# Mutating a minibinder against a Hoeflea nucleoside diphosphate kinase regulator

The target is the nucleoside diphosphate kinase regulator from Hoeflea.

Target sequence: MQQTARRKPRITICESDYNRLSNIAAAFAQRSPEIAANLSAEIDRARIVSDTSLDTAIVRMGSAVTYTVDGNPEKTVTLVYPGDADIEAGRISITTPVGTALIGLKAGQSISFAARTGKIHDLTVVQVMQARQPAAAQ

Starting minibinder: MSQDEFIKEFYRKLKKAKNPEELEKFLEKLSDEELKYLAFFVENEADDPNDERFEEYLKAVEKYLKRKGFIQ

Folding the sequences together gives this model.
Amino acid sequence: MQQTARRKPRITICESDYNRLSNIAAAFAQRSPEIAANLSAEIDRARIVSDTSLDTAIVRMGSAVTYTVDGNPEKTVTLVYPGDADIEAGRISITTPVGTALIGLKAGQSISFAARTGKIHDLTVVQVMQARQPAAAQ
Amino acid sequence: MSQDEFIKEFYRKLKKAKNPEELEKFLEKLSDEELKYLAFFVENEADDPNDERFEEYLKAVEKYLKRKGFIQ
Repeated sequence: MQQTARRKPRITICESDYNRLSNIAAAFAQRSPEIAANLSAEIDRARIVSDTSLDTAIVRMGSAVTYTVDGNPEKTVTLVYPGDADIEAGRISITTPVGTALIGLKAGQSISFAARTGKIHDLTVVQVMQARQPAAAQ
Repeated sequence: MSQDEFIKEFYRKLKKAKNPEELEKFLEKLSDEELKYLAFFVENEADDPNDERFEEYLKAVEKYLKRKGFIQ
């Protein structure tokens, strides 16, 4: 029997991102439990690899990601930690529904996620561009 | 105007607004297409952790969009 229902693909997160995102989820647990729960649900199901082992096609913190939602035109954002969010620069926080949905996906993968209002969307990653960052700058 | 330019303009209006009612007056000027873009942004991407008023203003925008049928 074939199942055609939407599913959440396995995601992969590097160890340093996992550790920092776990702390962020814990910090949000009291004031914004929905944010904490959504973020924890994603990162707790992730395969965790070393920072140098993460495939460059996988969304990580700092990636510029081109994606579509529900078949709409492509959008490109940069995925950042909450303190670095900047609407004018196109930097979206990991704690937003789109931000949480993007982490750990590979180009070509799709995921279902819930908007803040509960509406279900289907997101597809089209392209991932990693920030050029010397180790000292990170 | 592109979606990115529109969202930047919306955000600048939000920062300048003295209260949520002033922001609502800006929303009343938007086309249906602009309100659709705004609805997706508000539901899924909007965040400003460094502006304590942002959450209040965002809630007012959500309420307006629900009244107009752009958010369920």

All structures and outcomes here are model predictions rather than experimental results.

## Step 1: Y11L

Problem: What happens when leucine replaces Y11 in the binder's helix 1?

Solution: Predicted affinity holds about steady, and the starting design remains the parent sequence. Leucine rests against target I87 and E88 as tyrosine does, suggesting that this contact needs no aromatic ring.

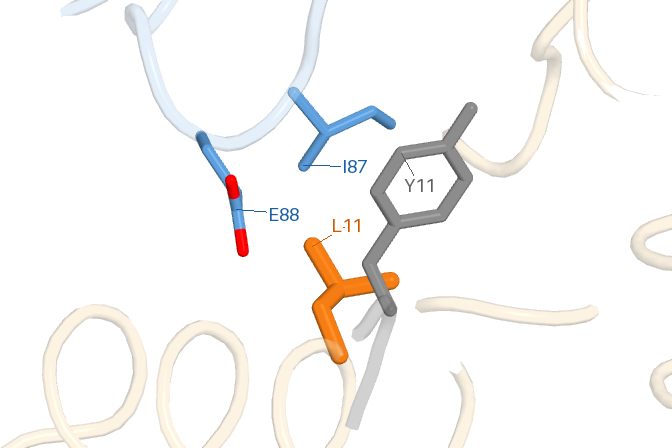
Y11L beside target I87 and E88, with the old side chain gray, the new one orange and target residues blue. Throughout, dashed lines are the polar contacts of just the one model drawn; the text goes by what most predictions agree on, which may be fewer bonds.

## Step 2: I7W

Problem: How does a bulky tryptophan fare at position 7 in helix 1?

Solution: It is inferior by the score and is dropped. I7 only grazes target I87, and W7 only grazes target K75, so the added bulk appears to find no useful surface.

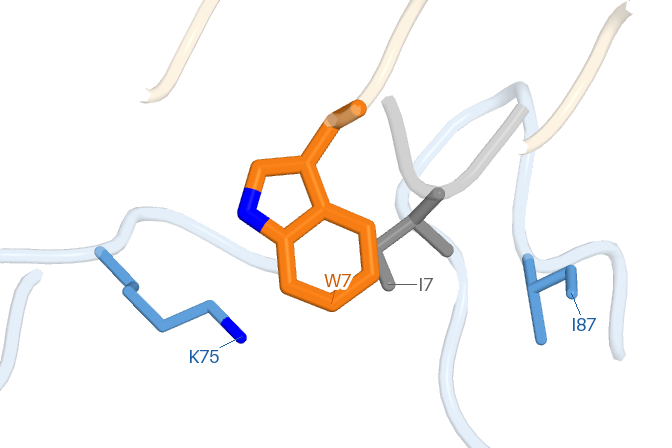
I7W with target K75 and I87.

## Step 3: N44F

Problem: What follows from exchanging polar N44 in helix 3 for phenylalanine?

Solution: Predicted affinity rises, and N44F enters the parent sequence. N44 lies against target F113 and A115 and shares a backbone hydrogen bond with target V98. F44 keeps all this and adds packing against target V69, V98 and H121. The ring probably fills this largely nonpolar patch better than a small amide can.

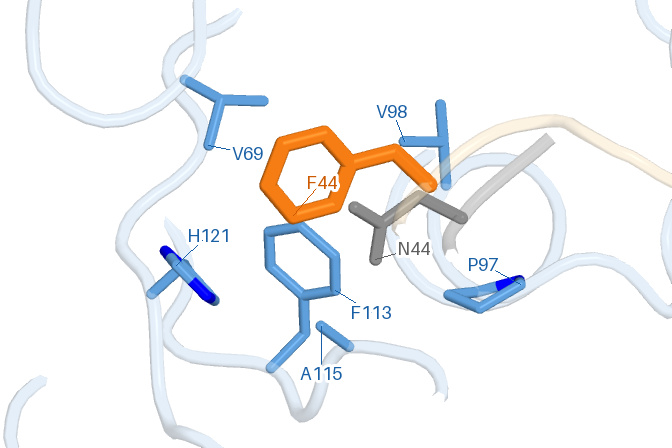
N44F among target V69, P97, V98, F113, A115 and H121.

## Step 4: Y57K

Problem: What does lysine do in place of Y57 in helix 4?

Solution: The predicted effect is strongly negative, so Y57 stays. The tyrosine has no lasting target contact, yet the variant cannot be placed reliably on the target. Y57 may support the binder's own fold.

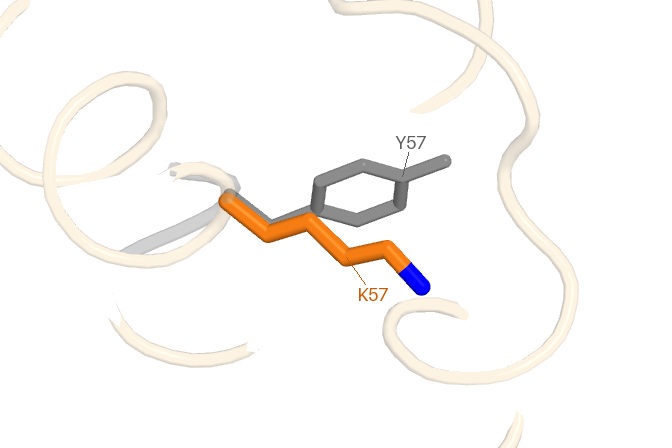
Y57K laid onto the parent's pose, with no target residue near enough to draw.

## Step 5: E62M

Problem: How does the design respond when charged E62 in helix 4 becomes methionine?

Solution: Predicted affinity falls sharply, and E62 is retained. The glutamate only brushes target R116 and T117, whereas methionine packs against R116. Removing a negative charge near that arginine may outweigh the packing. A salt bridge between binder D4 and target K75 also disappears, though another forms between binder K8 and target E88.

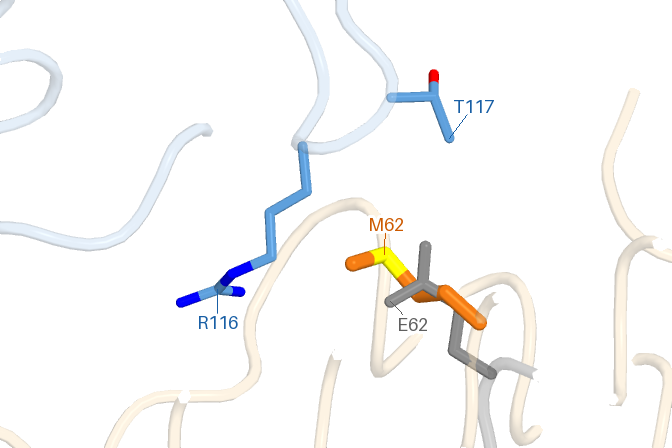
E62M with target R116 and T117.

## Step 6: Q3D

Problem: What is the effect of aspartate in place of Q3 in helix 1?

Solution: The variant is far inferior by the score and is discarded. Q3 makes only glancing contact with target K75. An acid might seem suited to that lysine, but the variant's position on the target is uncertain, so contacts cannot explain the result.

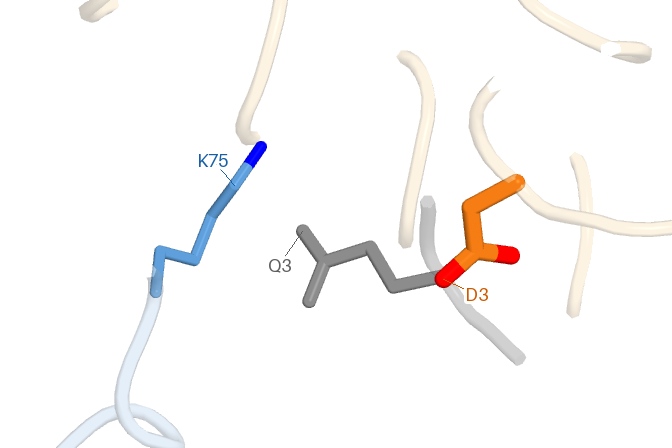
Q3D with target K75.

## Step 7: E43L

Problem: What happens when E43 in helix 3 gives way to nonpolar leucine?

Solution: The predicted effect is positive, and E43L is carried forward. Leucine trades glutamate's hydrogen bond to target T117 for packing against it, while keeping the contact with target A115 and the backbone hydrogen bond with target R116. Binder E62 gains a salt bridge to R116 as binder V42 loses its hydrogen bond there. Both the nonpolar fit and the new charge pair may contribute.

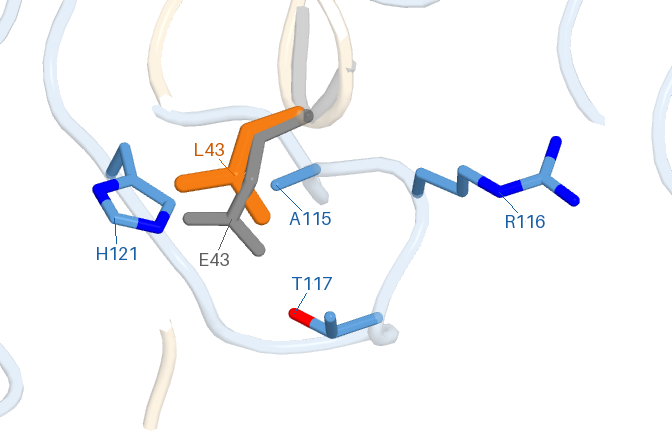
E43L beside target A115, R116, T117 and H121.

## Step 8: Q3Y

Problem: How does tyrosine compare with Q3 in helix 1?

Solution: Tyrosine is superior by the score and joins the parent sequence. It settles against target K75, which glutamine hardly reaches, plausibly because a ring suits lysine's long hydrocarbon stem. The gain comes even though binder D4 and E45 lose their salt bridges to K75.

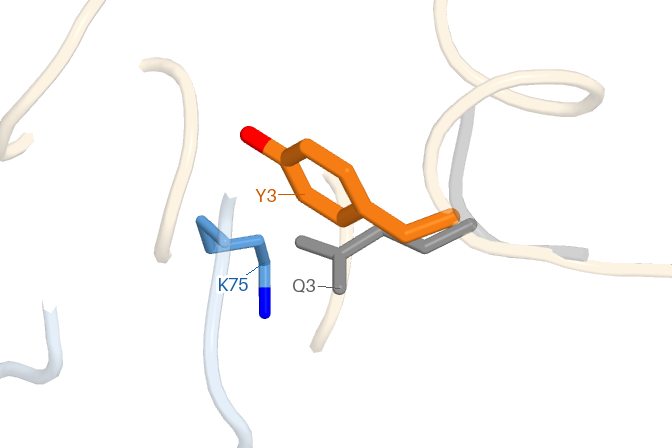
Q3Y with target K75.

## Step 9: E55R

Problem: What does reversing the charge at position 55 in helix 4 do?

Solution: Predicted affinity falls, so E55 stays. Its salt bridge with target R116 is replaced by a hydrogen bond from the new arginine to the backbone of target R31. New polar contacts elsewhere apparently fail to make up for the lost charge pair.

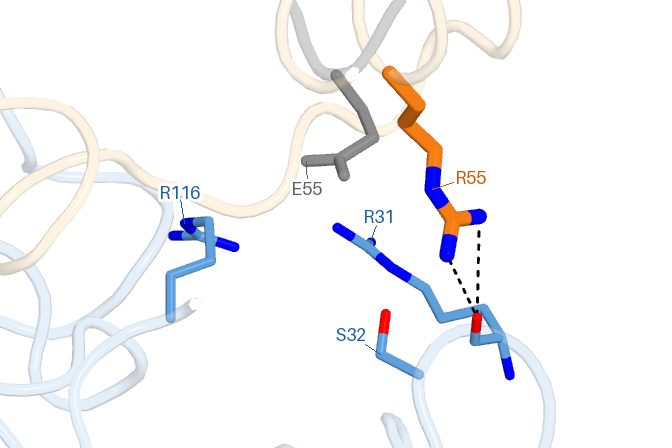
E55R with target R31, S32 and R116.

## Step 10: D4Q

Problem: What if D4 in helix 1 becomes the longer, neutral glutamine?

Solution: Predicted affinity rises, and the parent sequence takes on D4Q. By now D4 has no consistent target partner, while Q4 hydrogen-bonds to the backbone of target I87 and E88. Its extra reach and hydrogen-donating amide probably suit this stretch better than an acid does.

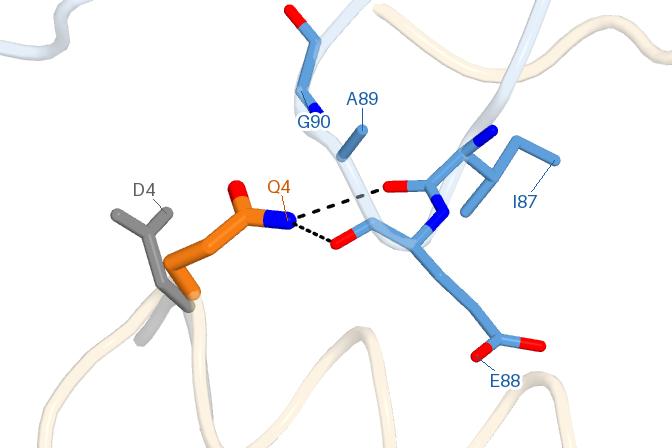
D4Q beside target I87, E88, A89 and G90.

## Step 11: F44N

Problem: With the later mutations in place, what comes of returning F44 in helix 3 to asparagine?

Solution: The predicted effect is large and negative, and F44 is kept. Asparagine holds the backbone hydrogen bond with target V98 and touches target P97, F113 and A115, but gives up packing against V69, V98 and H121. Binder Q4 also loses its hydrogen bonds to the target. This supports the idea that the ring anchors the interface.

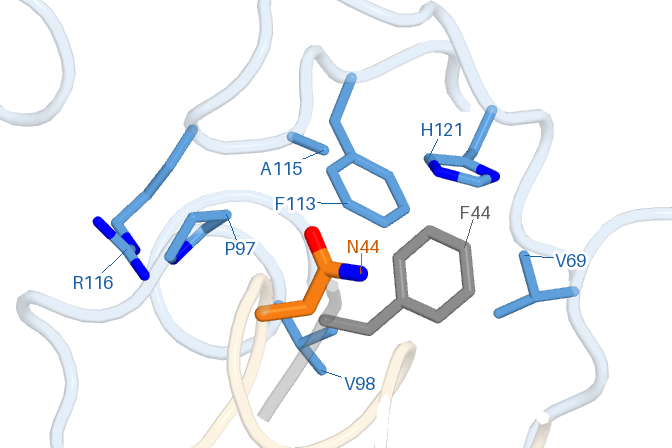
F44N among target V69, P97, V98, F113, A115, R116 and H121.

## Step 12: F41Y

Problem: What does adding a hydroxyl to F41 in helix 3 do?

Solution: By the score, the variant is inferior, and it is set aside. F41 packs against target I87, whereas tyrosine only skims it. The polar hydroxyl may be hard to accommodate at this nonpolar contact.

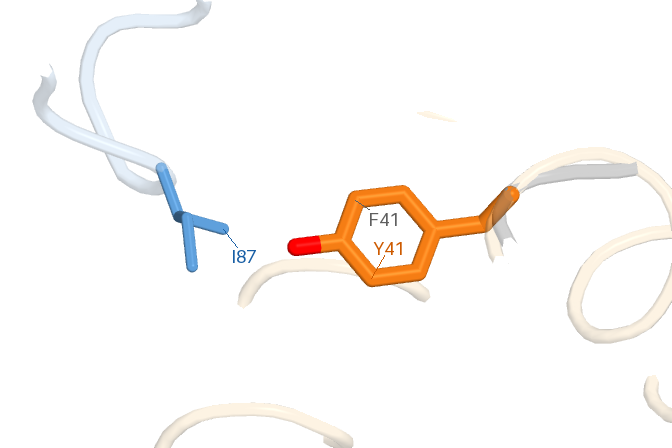
F41Y with target I87.

## Step 13: F54Y

Problem: How does tyrosine fare in place of F54 in helix 4?

Solution: Predicted affinity falls, leaving the parent sequence unchanged. F54 leans on target I87, but Y54 finds no stable target contact, perhaps because its hydroxyl displaces the ring. New contacts between binder Q72 and target K119 do not appear to compensate.

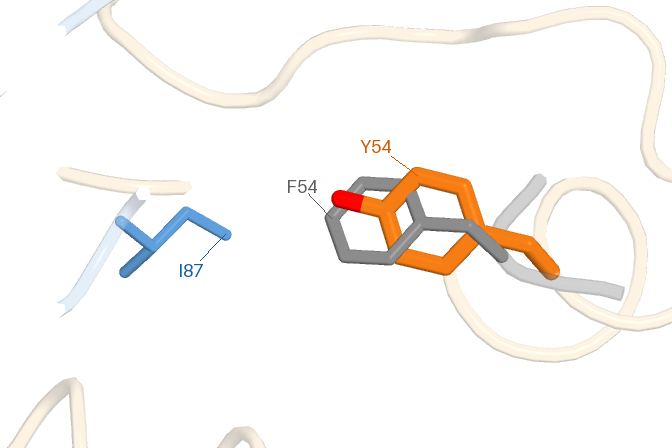
F54Y with target I87.

## Step 14: S31N

Problem: What happens when S31, in a binder loop, becomes asparagine?

Solution: The predicted effect is roughly neutral, and S31 stays. Neither residue engages the target consistently, which fits the lack of change.

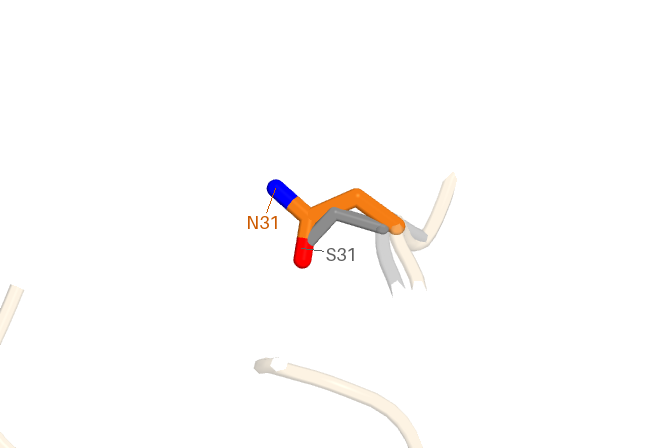
S31N, with no target residue near enough to draw.

## Step 15: L58F

Problem: What follows from enlarging L58 in helix 4 to phenylalanine?

Solution: Predicted affinity falls steeply, so the mutation is dropped. Leucine lies against target R116, while phenylalanine has no lasting target contact. Binder Q4 and Y11 also lose contacts with target E88. The larger ring may fit poorly and shift the helices.

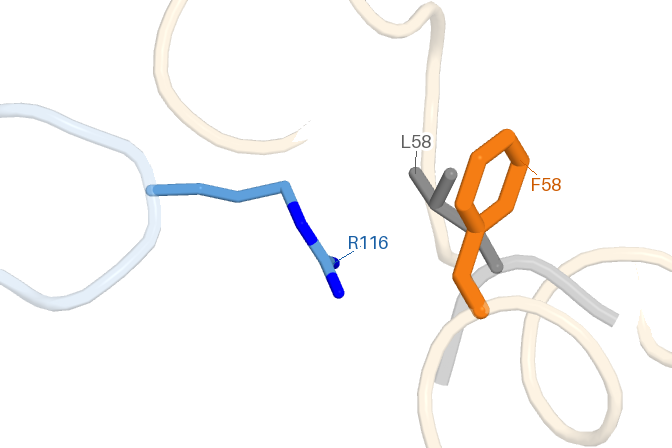
L58F with target R116.

## Step 16: F44M

Problem: How does flexible, nonpolar methionine compare with F44 in helix 3?

Solution: It is far inferior by the score, and F44 remains. Methionine touches the same target residues and keeps the backbone hydrogen bond with target V98, so its partners alone do not explain the drop. Elsewhere, binder Q4 loses its hydrogen bonds to the target and binder F40 leaves target Y67. A flat, rigid ring may hold the interface in a way that neither methionine nor asparagine can.

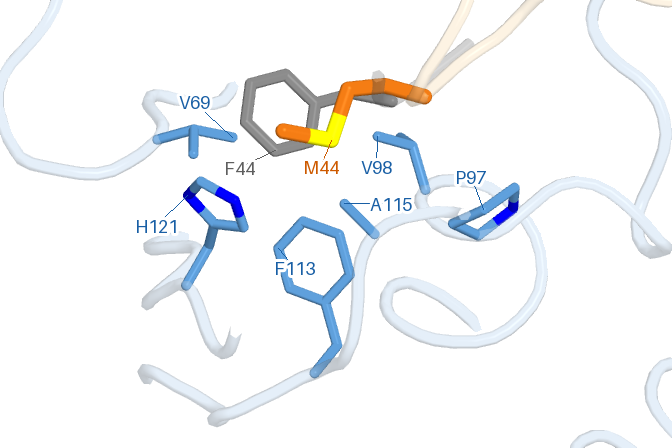
F44M among target V69, P97, V98, F113, A115 and H121.

## Step 17: Y11H

Problem: What does histidine do in place of Y11 in helix 1?

Solution: The two are about level by the score, so Y11 stays. Histidine preserves the packing against target I87 and E88 and adds a hydrogen bond to E88. That bond may bring little because it competes with water.

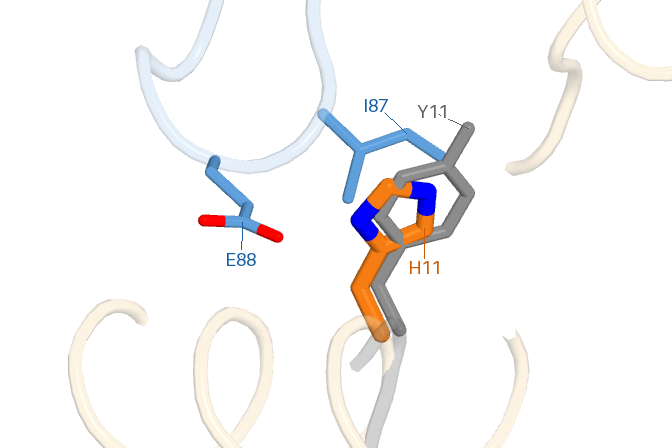
Y11H with target I87 and E88.

## The resulting design

The best design carries Q3Y/D4Q/E43L/N44F and is far superior to the start by the score, with a confidently predicted interface.

Final sequence: MSYQEFIKEFYRKLKKAKNPEELEKFLEKLSDEELKYLAFFVLFEADDPNDERFEEYLKAVEKYLKRKGFIQ

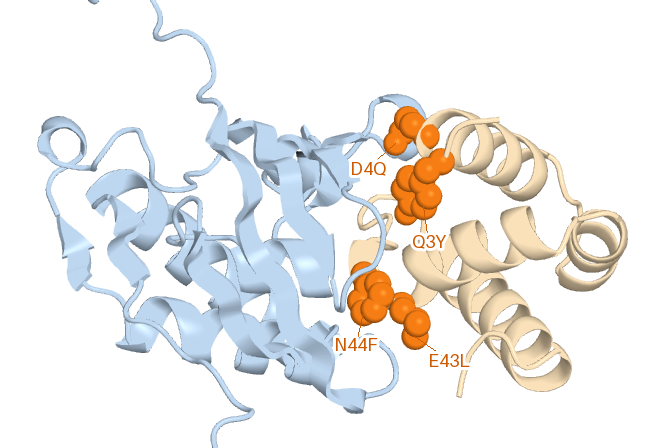
The final complex, with the target pale blue, the binder pale orange and the Q3Y/D4Q/E43L/N44F side chains as orange spheres.

## What this target wants from a binder

The predictions favor a nonpolar anchor on binder helix 3. Phenylalanine at position 44 covers target V69, V98, F113, A115 and H121, and leucine at 43 lies against target A115 and T117. Backbone hydrogen bonds tie these positions to target V98 and R116, respectively.

Around this anchor, target I87 is best served by phenylalanine at binder positions 41 and 54. Target R116 favors glutamates at binder positions 55 and 62, with leucine at 58. In binder helix 1, the predictions prefer tyrosine at 3, against target K75, and glutamine at 4, reaching the backbone of target I87 and E88. Binder position 11 accepts tyrosine, leucine or histidine about equally.

In the binder, the predictions argue against methionine or asparagine at 44, hydroxyls on the rings at 41 and 54, bulky aromatics at 7 and 58, aspartate at 3, and loss of the acids at 55 and 62. They also favor tyrosine over lysine at 57, a reminder that a residue can matter without holding on to the target.